Biochemist: The target is a small secreted protein from Aspergillaceae.

Target sequence: MRLSTLLTQVPLACASQLDPTLGSTLNVTVLGARHNRSTLECWALQPGFETSTQPGTSGSSVLDLGAVQGNASFTAIPAEFDGGRHNAPALQWVVFLSGLAHITLPNSTAEAWIEGGKNGAILALDTADVSALGHYTVYPSKERTVALEVPLGKDGVPGHRVLHGGACQGDELLD

Starting minibinder: ASEADDEEDEYTIKAIKEAMREMQRSGDHTPEERAEMYRLFELLEALRKKLKKRKRKRKKKAA

Modelled complex:
């Protein structure tokens, strides 16, 4: 029996090794609220990545984001757009597919720079009932910024560990 | 030559992304640092567009 054949067969039982450079958690920037003010935090989602058994992605890394409900939106934001001060309209995922979102807070120096693409997903949880002033977003890209917005379902805020205050930083994000 | 230009631009794109990532690590930015982040992202977008346009022209010429 060839040793190389056994090694290629056994890794399916240890499929978490298909991409050893992927970290164990997905880390997301979260627009939250505390003391009636919007906040920024970096969350490590829990549970972390697992090995997919779904046809089409079997052996890949997958993380369950939890329940969603209502209507998703696709937003095309003009180049160099100032979104002004607002709250999240619902507890929702906001997934920037392109462009850049620069998020600032009215009573804090914390800020986030969300580049569209693989690290473009954030949670927006600062609805008006928990945050009096909301947040600001500016879209400085010279091209359209595109976002997908997906409201959370009942009990849909994912399990997490708070890594720190402020947005997720470089090493915490996907390469 | 055009493939060598692609490699140079891809290297520059990587360097710009690393500079932006390093600036984000401090968290709190002065107005000057925010302006620099905007400038770096503008450069990044311009290079990505240039690279995409050159690759598209090469595909058309090869066809």
């Amino acid at each position: 029996m060839r040793l190389s054949t056994l090694l290629t067969q056994v890794p399916l039982a240890c499929a978490s090794q298909l991409d050893p450079t992927l970290g164990s958690t997905l880390n997301v920037t979260v627009l939250g609220a505390r003391h009636n003010r919007s906040t920024l935090e970096c969350w490590a989602l829990q549970p972390g990545f697992e090995t997919s058994t779904q046809p089409g992605t079997s052996g890949s890394s997958v993380l369950d984001l939890g329940a969603v409900q209502g209507n998703a939106s696709f937003t095309a934001i003009p180049a160099e757009f100032d979104g002004g001060r607002h709250n999240a309209p619902a507890l929702q995922w906001v997934v920037f597919l392109s462009g850049l979102a620069h998020i600032t807070l009215p009573n804090s120096t914390a800020e986030a720079w969300i580049e569209g693409g693989k690290n473009g997903a954030i949670l927006a949880l600062d609805t008006a009932d928990v945050s009096a002033l909301g947040h600001y977003t500016v879209y400085p890209s010279k091209e359209r910024t595109v976002a997908l917005e997906v409201p959370l379902g009942k009990d849909g805020v994912p399990g997490h560990r708070v890594l720190h205050g402020g947005a997720c930083q470089g090493d915490e994000l996907l390469d | 030559a055009s493939e060598a230009d692609d490699e140079e631009d891809e290297y520059t794109i990587k360097a710009i992304k690393e500079a932006m990532r390093e600036m984000q690590r401090s968290g709190d930015h002065t107005p000057e640092e925010r302006a620099e982040m905007y400038r770096l992202f503008e450069l990044l977008e311009a290079l990505r567009k240039k690279l995409k346009k050159r690759k598209r022209k090469r595909k058309k010429k090869a066809a």

Structural biologist: Every structure and outcome we discuss is a computed prediction, not a measurement.

Biochemist: The binder's loop residue Asp28 rests against target Thr109 and hydrogen-bonds to it, while Lys50 in helix 2 has no stable contact. Would the binder bind better or worse after Asp28Ser/Lys50Arg?

Structural biologist: Better, by prediction, so this mutant becomes the incumbent, the design we build on. Neither new residue touches the target consistently, so the contacts don't explain the gain.

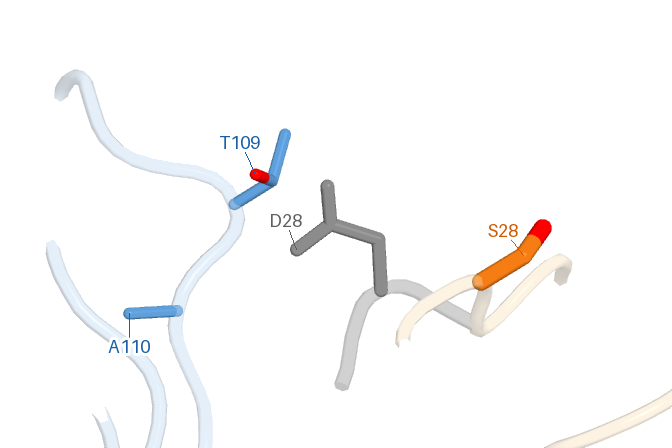
Asp28Ser near target Thr109 and Ala110, with the old side chain gray, the new one orange and target residues blue. In every panel, a dashed line is a polar contact in that particular model; the discussion ignores those that don't recur across predictions.

Biochemist: Lys49, in helix 2, forms a salt bridge with target Glu143. Does the Lys49Arg mutant lose affinity?

Structural biologist: No, predicted affinity is preserved, and the incumbent stays. Arginine keeps the bridge, and binder Glu45 now leans on Glu143 too. Either positive side chain seems to serve.

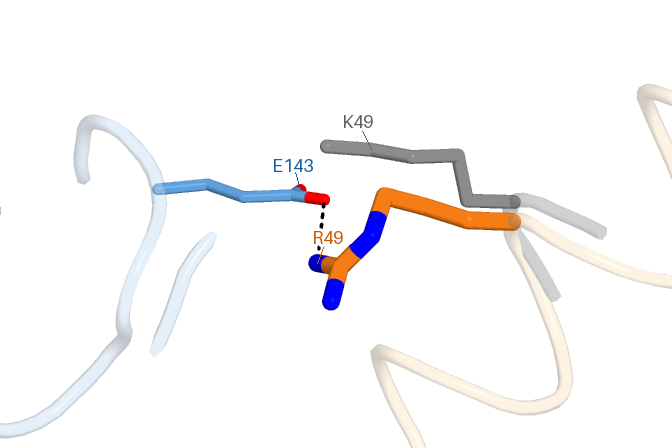
Lys49Arg beside target Glu143.

Biochemist: Arg34, in helix 2, lies against target His102 and Trp113 and pairs with Glu111. Predict the effect of Arg34Glu on complex formation.

Structural biologist: It is predicted to be strongly disfavoured, and the incumbent stands. No reliable binding arrangement emerges, probably because attraction to Glu111 turns into repulsion.

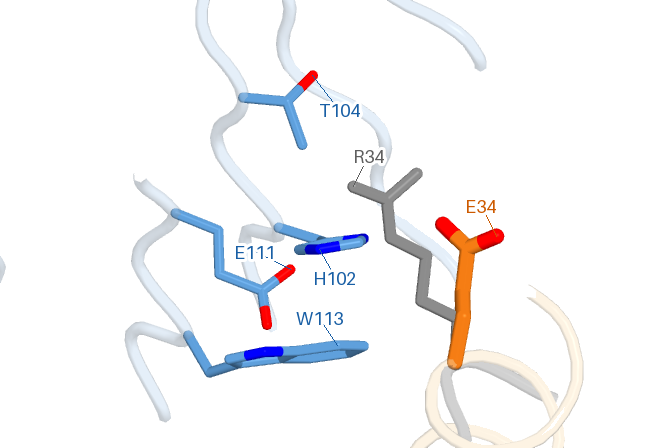
Arg34Glu with target His102, Glu111 and Trp113.

Biochemist: In helix 2, Tyr38 hydrogen-bonds to target His102 and nestles against it, Trp113 and Pro140. Glu42 touches target Lys142. Is binding better or worse after Tyr38Leu/Glu42Leu?

Structural biologist: Neither, it is expected to be similar, so the incumbent stays. Leu38 retains only Pro140, and Leu42 still meets Lys142. Binder Gln24 trades packing against target Trp113 for a hydrogen bond to its backbone, binder Arg21 bonds to target Gly170's backbone, and binder Lys17 nears the target's like-charged Lys118. The new bonds may offset the lost ring contacts.

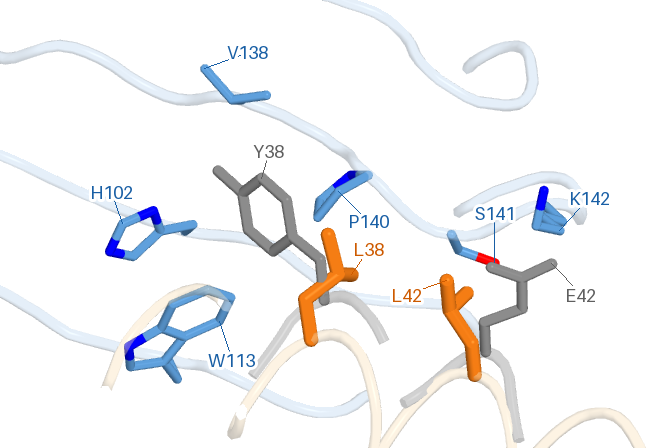
Tyr38Leu/Glu42Leu with target His102, Trp113, Pro140 and Lys142.

Biochemist: Arg25, in helix 1, grazes target Gln169 and Gly170, while Tyr38 sits against target His102, Trp113 and Pro140. Does Arg25Ile/Tyr38Lys lose affinity?

Structural biologist: Yes, the predicted loss is large, and the mutant is dropped. It finds no convincing placement. A flexible, charged lysine may suit those target rings poorly, though Ile25 could contribute.

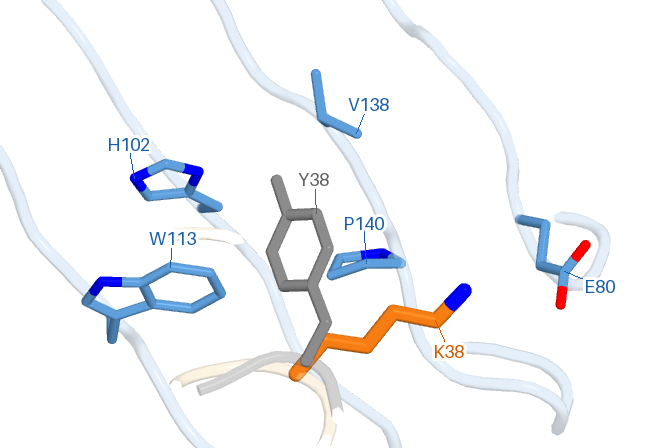
Tyr38Lys among target His102, Trp113 and Pro140.

Biochemist: What do you predict for Tyr38Phe, at the same tyrosine that hydrogen-bonds to target His102?

Structural biologist: Complex formation is predicted to be strongly disfavoured, with no dependable docking, so tyrosine stays. Phenylalanine lacks only the hydroxyl, suggesting that an aromatic ring here needs that hydrogen bond. It isn't a universal requirement, since leucine is tolerated alongside Glu42Leu.

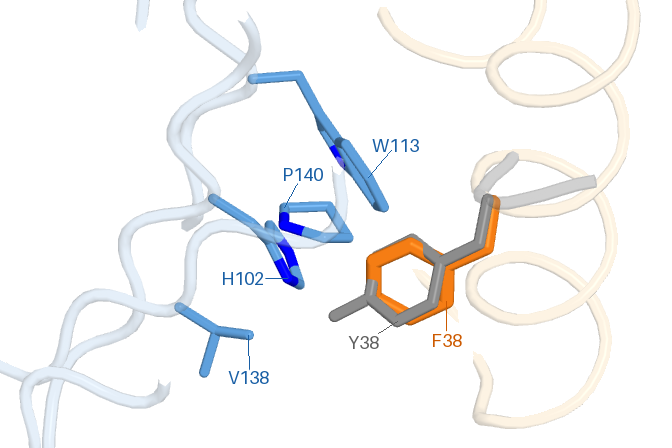
Tyr38Phe with target His102, Trp113 and Pro140.

Biochemist: In helix 2, Phe41 covers target Gly99, Leu100, Glu115 and Ser141. Glu45 hydrogen-bonds to target Ser141 and the Lys142 backbone, near the like-charged Glu143. Better or worse after Phe41Leu/Glu45Asp?

Structural biologist: Far worse, the prediction says, and neither is kept. The complex has no trustworthy geometry. Both side chains shrink and may fall short of their partners, but their effects can't be separated.

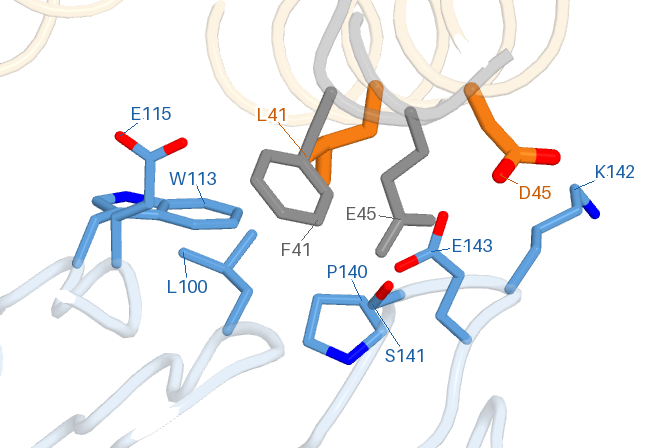
Phe41Leu/Glu45Asp with target Leu100, Glu115, Ser141 and Lys142.

Biochemist: Target Glu115 touches binder Phe41 and forms a salt bridge with Arg48, further along helix 2. Does Phe41Ile/Arg48Gln lose affinity?

Structural biologist: Yes, computed affinity falls sharply, so the incumbent remains. No clear binding mode appears. Branched isoleucine may fit poorly where a flat ring lies, and neutral glutamine cannot form the salt bridge. Either could be responsible.

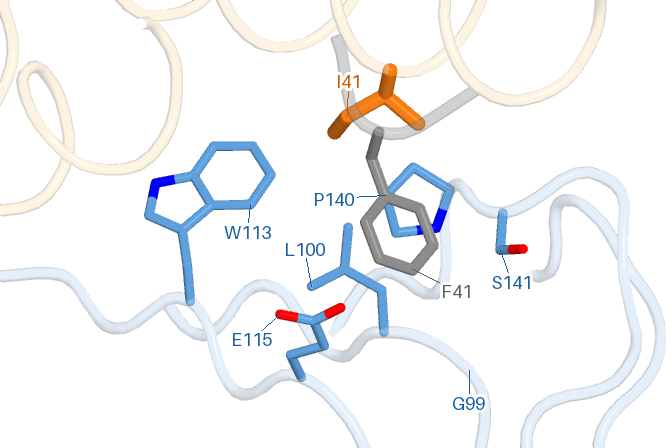
Phe41Ile with target Gly99, Leu100, Glu115 and Ser141.

Biochemist: Binder Glu42 rests against target Lys142. Predict how Glu42His affects complex formation.

Structural biologist: It is predicted to be favoured, making this the new incumbent. Histidine keeps the Lys142 contact and adds a hydrogen bond to target Pro140's backbone. Its ring can donate a hydrogen to a carbonyl, which charged glutamate cannot, and that plausibly explains the gain.

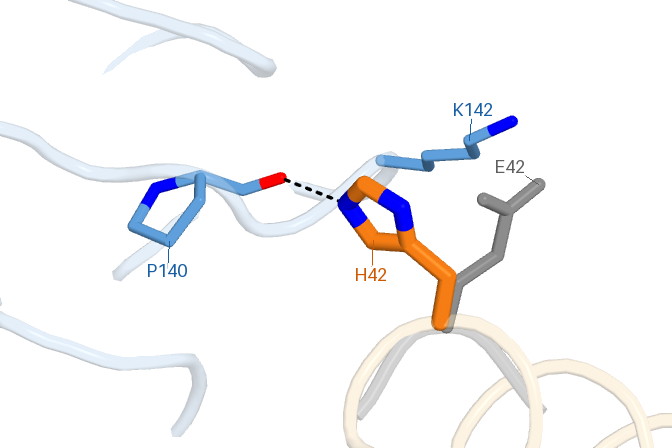
Glu42His beside target Pro140 and Lys142.

Biochemist: The binder's loop residue Gly27 brushes target Thr109 and Glu111, and Phe41 covers the patch around target Leu100. Would Gly27Thr/Phe41Leu bind better or worse?

Structural biologist: Much worse, as modelled, so it is discarded. Thr27 makes a backbone-to-backbone hydrogen bond with Glu111 and touches target Gly166 and Gln169. Leu41 keeps target Leu100 and Ser141 and gains Pro140, but loses Gly99 and Glu115, and binder Arg48's salt bridge disappears. Every mutant lacking Phe41 so far fares badly, which implicates the ring without isolating it.

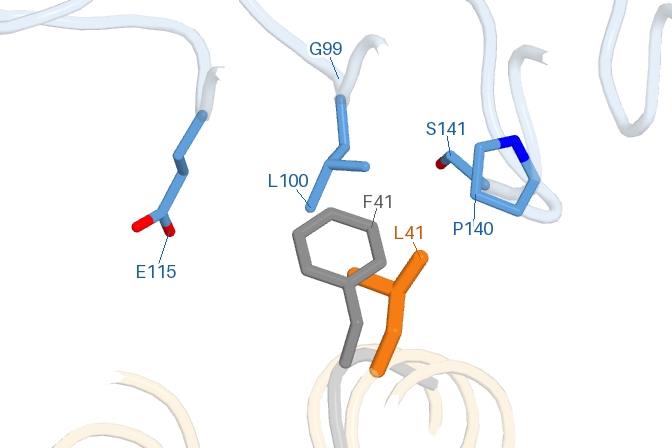
Phe41Leu with target Gly99, Leu100, Glu115, Pro140 and Ser141.

Biochemist: Does Gly27Arg, at that same lightly engaged glycine, lose affinity?

Structural biologist: No, modelled affinity holds, and the incumbent is unchanged. Arg27 makes the same backbone bond with target Glu111, bonds to Gly165's backbone and lies along Gly165 and Gly166. These extra contacts bring no evident benefit.

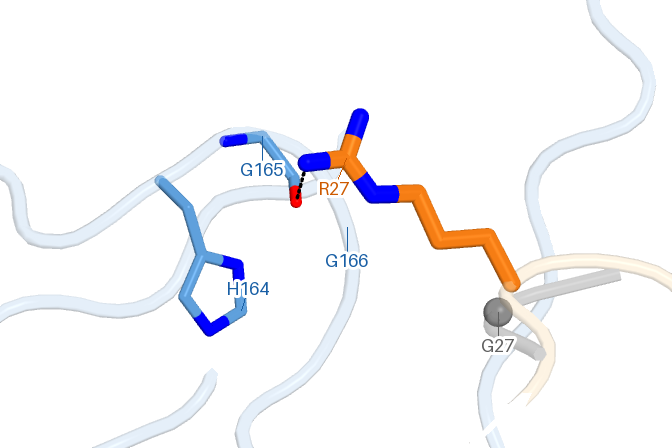
Gly27Arg near target His164, Gly165 and Gly166.

Biochemist: Binder Arg34 and Arg48 pair with target Glu111 and Glu115, respectively. What is the prediction for Arg34Gln/Arg48Lys?

Structural biologist: It is predicted to leave complex formation about the same, and isn't carried forward. Gln34 still lies against target His102 and Trp113 and hydrogen-bonds to Glu111, while Lys48 preserves the Glu115 bridge. Position 34 apparently needs no positive charge.

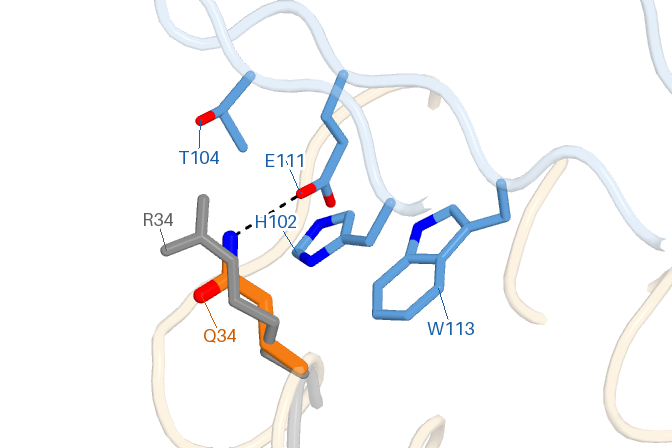
Arg34Gln with target His102, Glu111 and Trp113.

Biochemist: Binder Glu45 bonds to target Ser141 and Lys142, while Lys49 only skims target Glu143 in this incumbent. Better or worse after Glu45Met/Lys49Arg?

Structural biologist: Far worse, by prediction, with no credible bound structure, so the incumbent stays. Lys49Arg alone is tolerated in the earlier design, so suspicion falls on methionine, which cannot reproduce glutamate's hydrogen bonds.

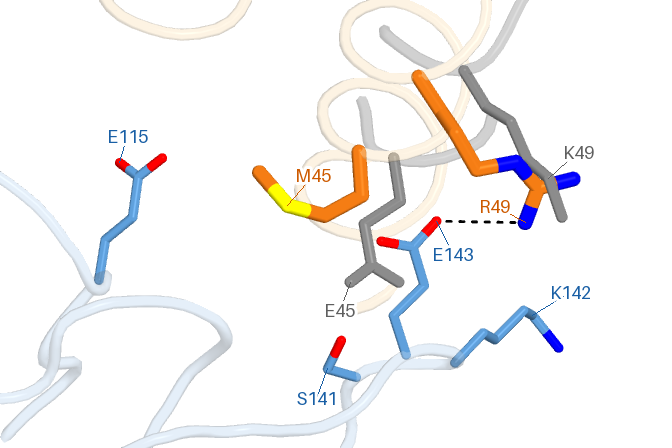
Glu45Met/Lys49Arg with target Ser141, Lys142 and Glu143.

Biochemist: Binder Arg25 makes only glancing contact with target Gln169 and Gly170. Does Arg25Met lose affinity?

Structural biologist: No, expected affinity is similar, and arginine stays. Methionine settles against Gln169, suggesting that a long neutral side chain can stand in here.

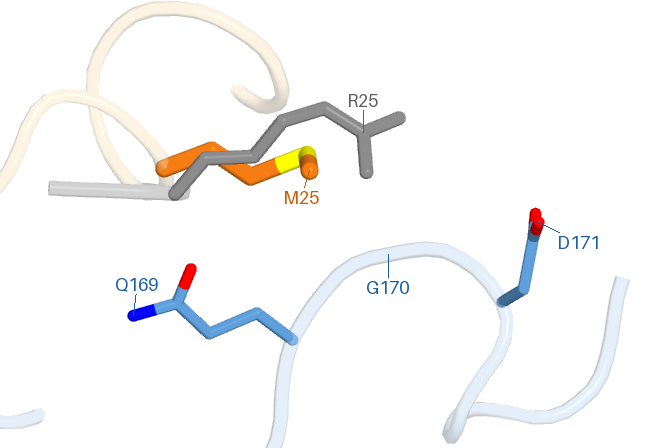
Arg25Met near target Gln169, Gly170 and Asp171.

Biochemist: Arg21, in helix 1, just reaches target Gly170, and Tyr38 engages target His102, Trp113 and Pro140. Predict the outcome of Arg21Ala/Tyr38Asn.

Structural biologist: Complex formation is predicted to be disfavoured, so neither is adopted. Ala21 has no lasting contact, and Asn38 keeps Trp113 and Pro140 but loses His102. Binder Gln24 gains a backbone hydrogen bond to target Gln169. Asparagine may be too short and polar to replace the ring, though Ala21 may share the blame.

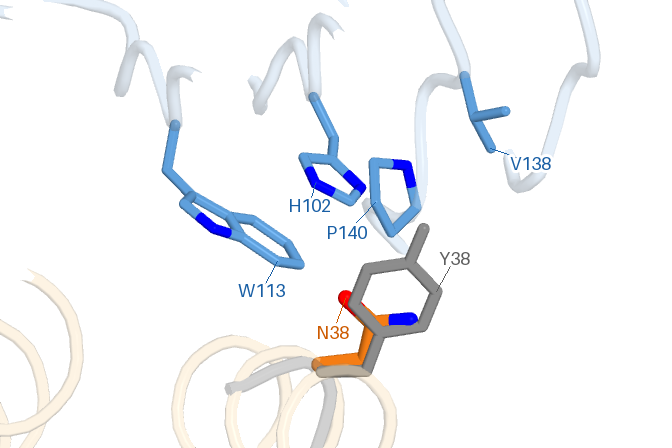
Tyr38Asn with target His102, Trp113 and Pro140.

Biochemist: Binder Glu45 bonds to target Ser141 and Lys142 but sits near the negative Glu143. Would binding be better or worse after Glu45Gln?

Structural biologist: Worse, according to the prediction, so glutamate stays. Glutamine keeps both hydrogen bonds and removes the like-charge pairing, and binder Gln24 gains a backbone bond to target Gln169. The contacts don't account for the loss. Perhaps a charged carboxylate accepts those hydrogen bonds more strongly.

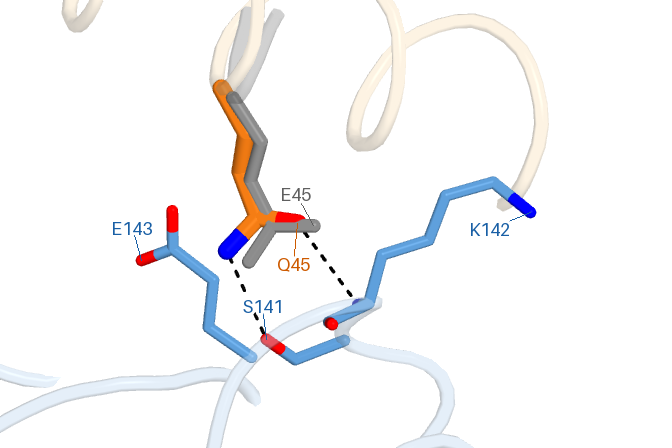
Glu45Gln beside target Ser141, Lys142 and Glu143.

Biochemist: Glu7, in helix 1, has no persistent target contact, while Arg34 meets target His102, Trp113 and Glu111. Does Glu7Ala/Arg34Thr lose affinity?

Structural biologist: No, it gains predicted affinity and becomes the incumbent. Ala7 remains unengaged, and Thr34 loses the salt bridge and only grazes the two rings. The contacts offer no explanation, and neither substitution can take sole credit.

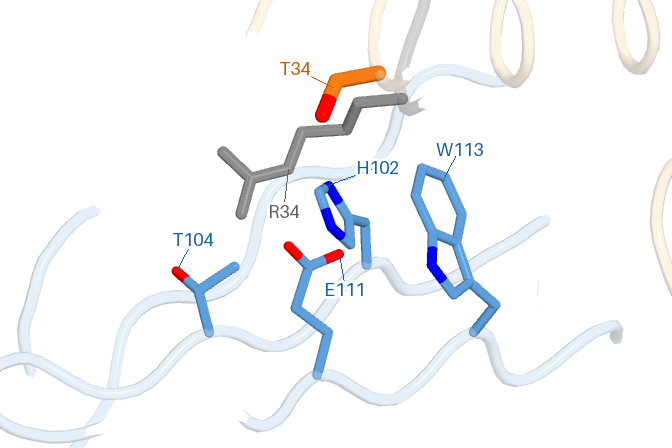
Arg34Thr with target His102, Glu111 and Trp113.

Biochemist: Lys17, in helix 1, has no regular partner on the target. His29, in the binder's loop, hydrogen-bonds to target Glu111 through backbone and side chain. Predict the outcome of Lys17Arg/His29Ser.

Structural biologist: Complex formation is predicted to be favoured, and both are kept. Arg17 forms a salt bridge with target Glu115, while the smaller Ser29 preserves the Glu111 bonds. Arginine's longer reach may supply the gain, though neither substitution appears alone.

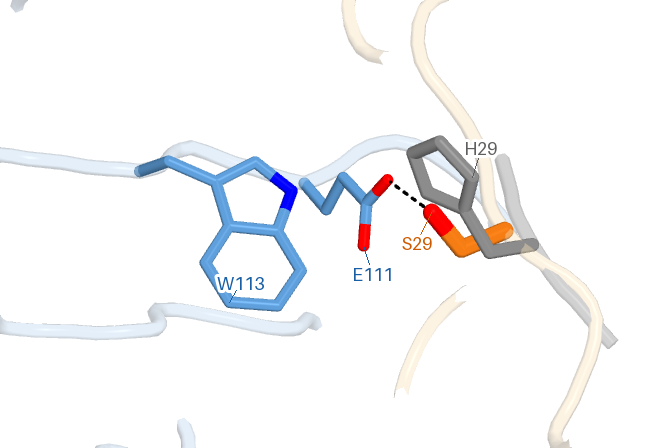
His29Ser near target Glu111 and Trp113.

Biochemist: Which design is best overall?

Structural biologist: That one, which is predicted to bind far better than the start. It carries Glu7Ala/Lys17Arg/Asp28Ser/His29Ser/Arg34Thr/Glu42His/Lys50Arg.

Final sequence: ASEADDAEDEYTIKAIREAMREMQRSGSSTPEETAEMYRLFHLLEALRKRLKKRKRKRKKKAA

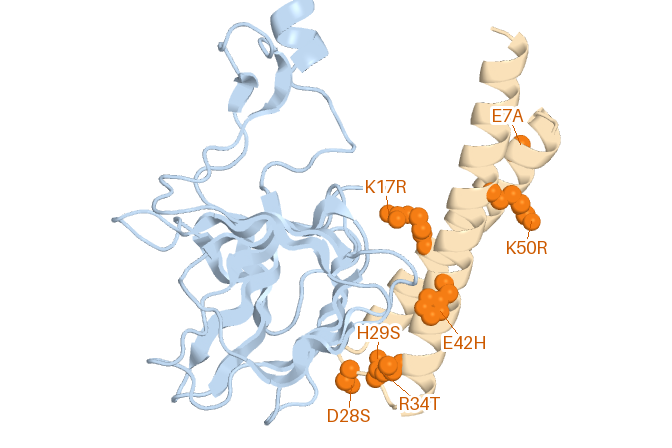
The final complex, with the target pale blue, the binder pale orange and side chains that differ from the start as orange spheres.

Biochemist: So what does this target want from a binder?

Structural biologist: The predictions favour an interface centred on helix 2. They prefer tyrosine at 38 against target His102, Trp113 and Pro140, phenylalanine at 41 over target Gly99 and Leu100, histidine at 42 bonding to target Pro140's backbone, and glutamate at 45 bonding to target Ser141 and Lys142.

Around that core, they favour positive residues at 17 and 48 for target Glu115, and a hydrogen-bonding residue at 29 for target Glu111. Binder Gln24 and Met37 lie against target Trp113, though neither is varied. Positions 25, 27 and 49 show some latitude, and 34 accepts neutral polar side chains.

They argue against glutamate at 34, phenylalanine at 38 and even the conservative glutamine at 45. Judging only from paired substitutions, they also discourage lysine or asparagine at 38, leucine or isoleucine at 41, and aspartate or methionine at 45.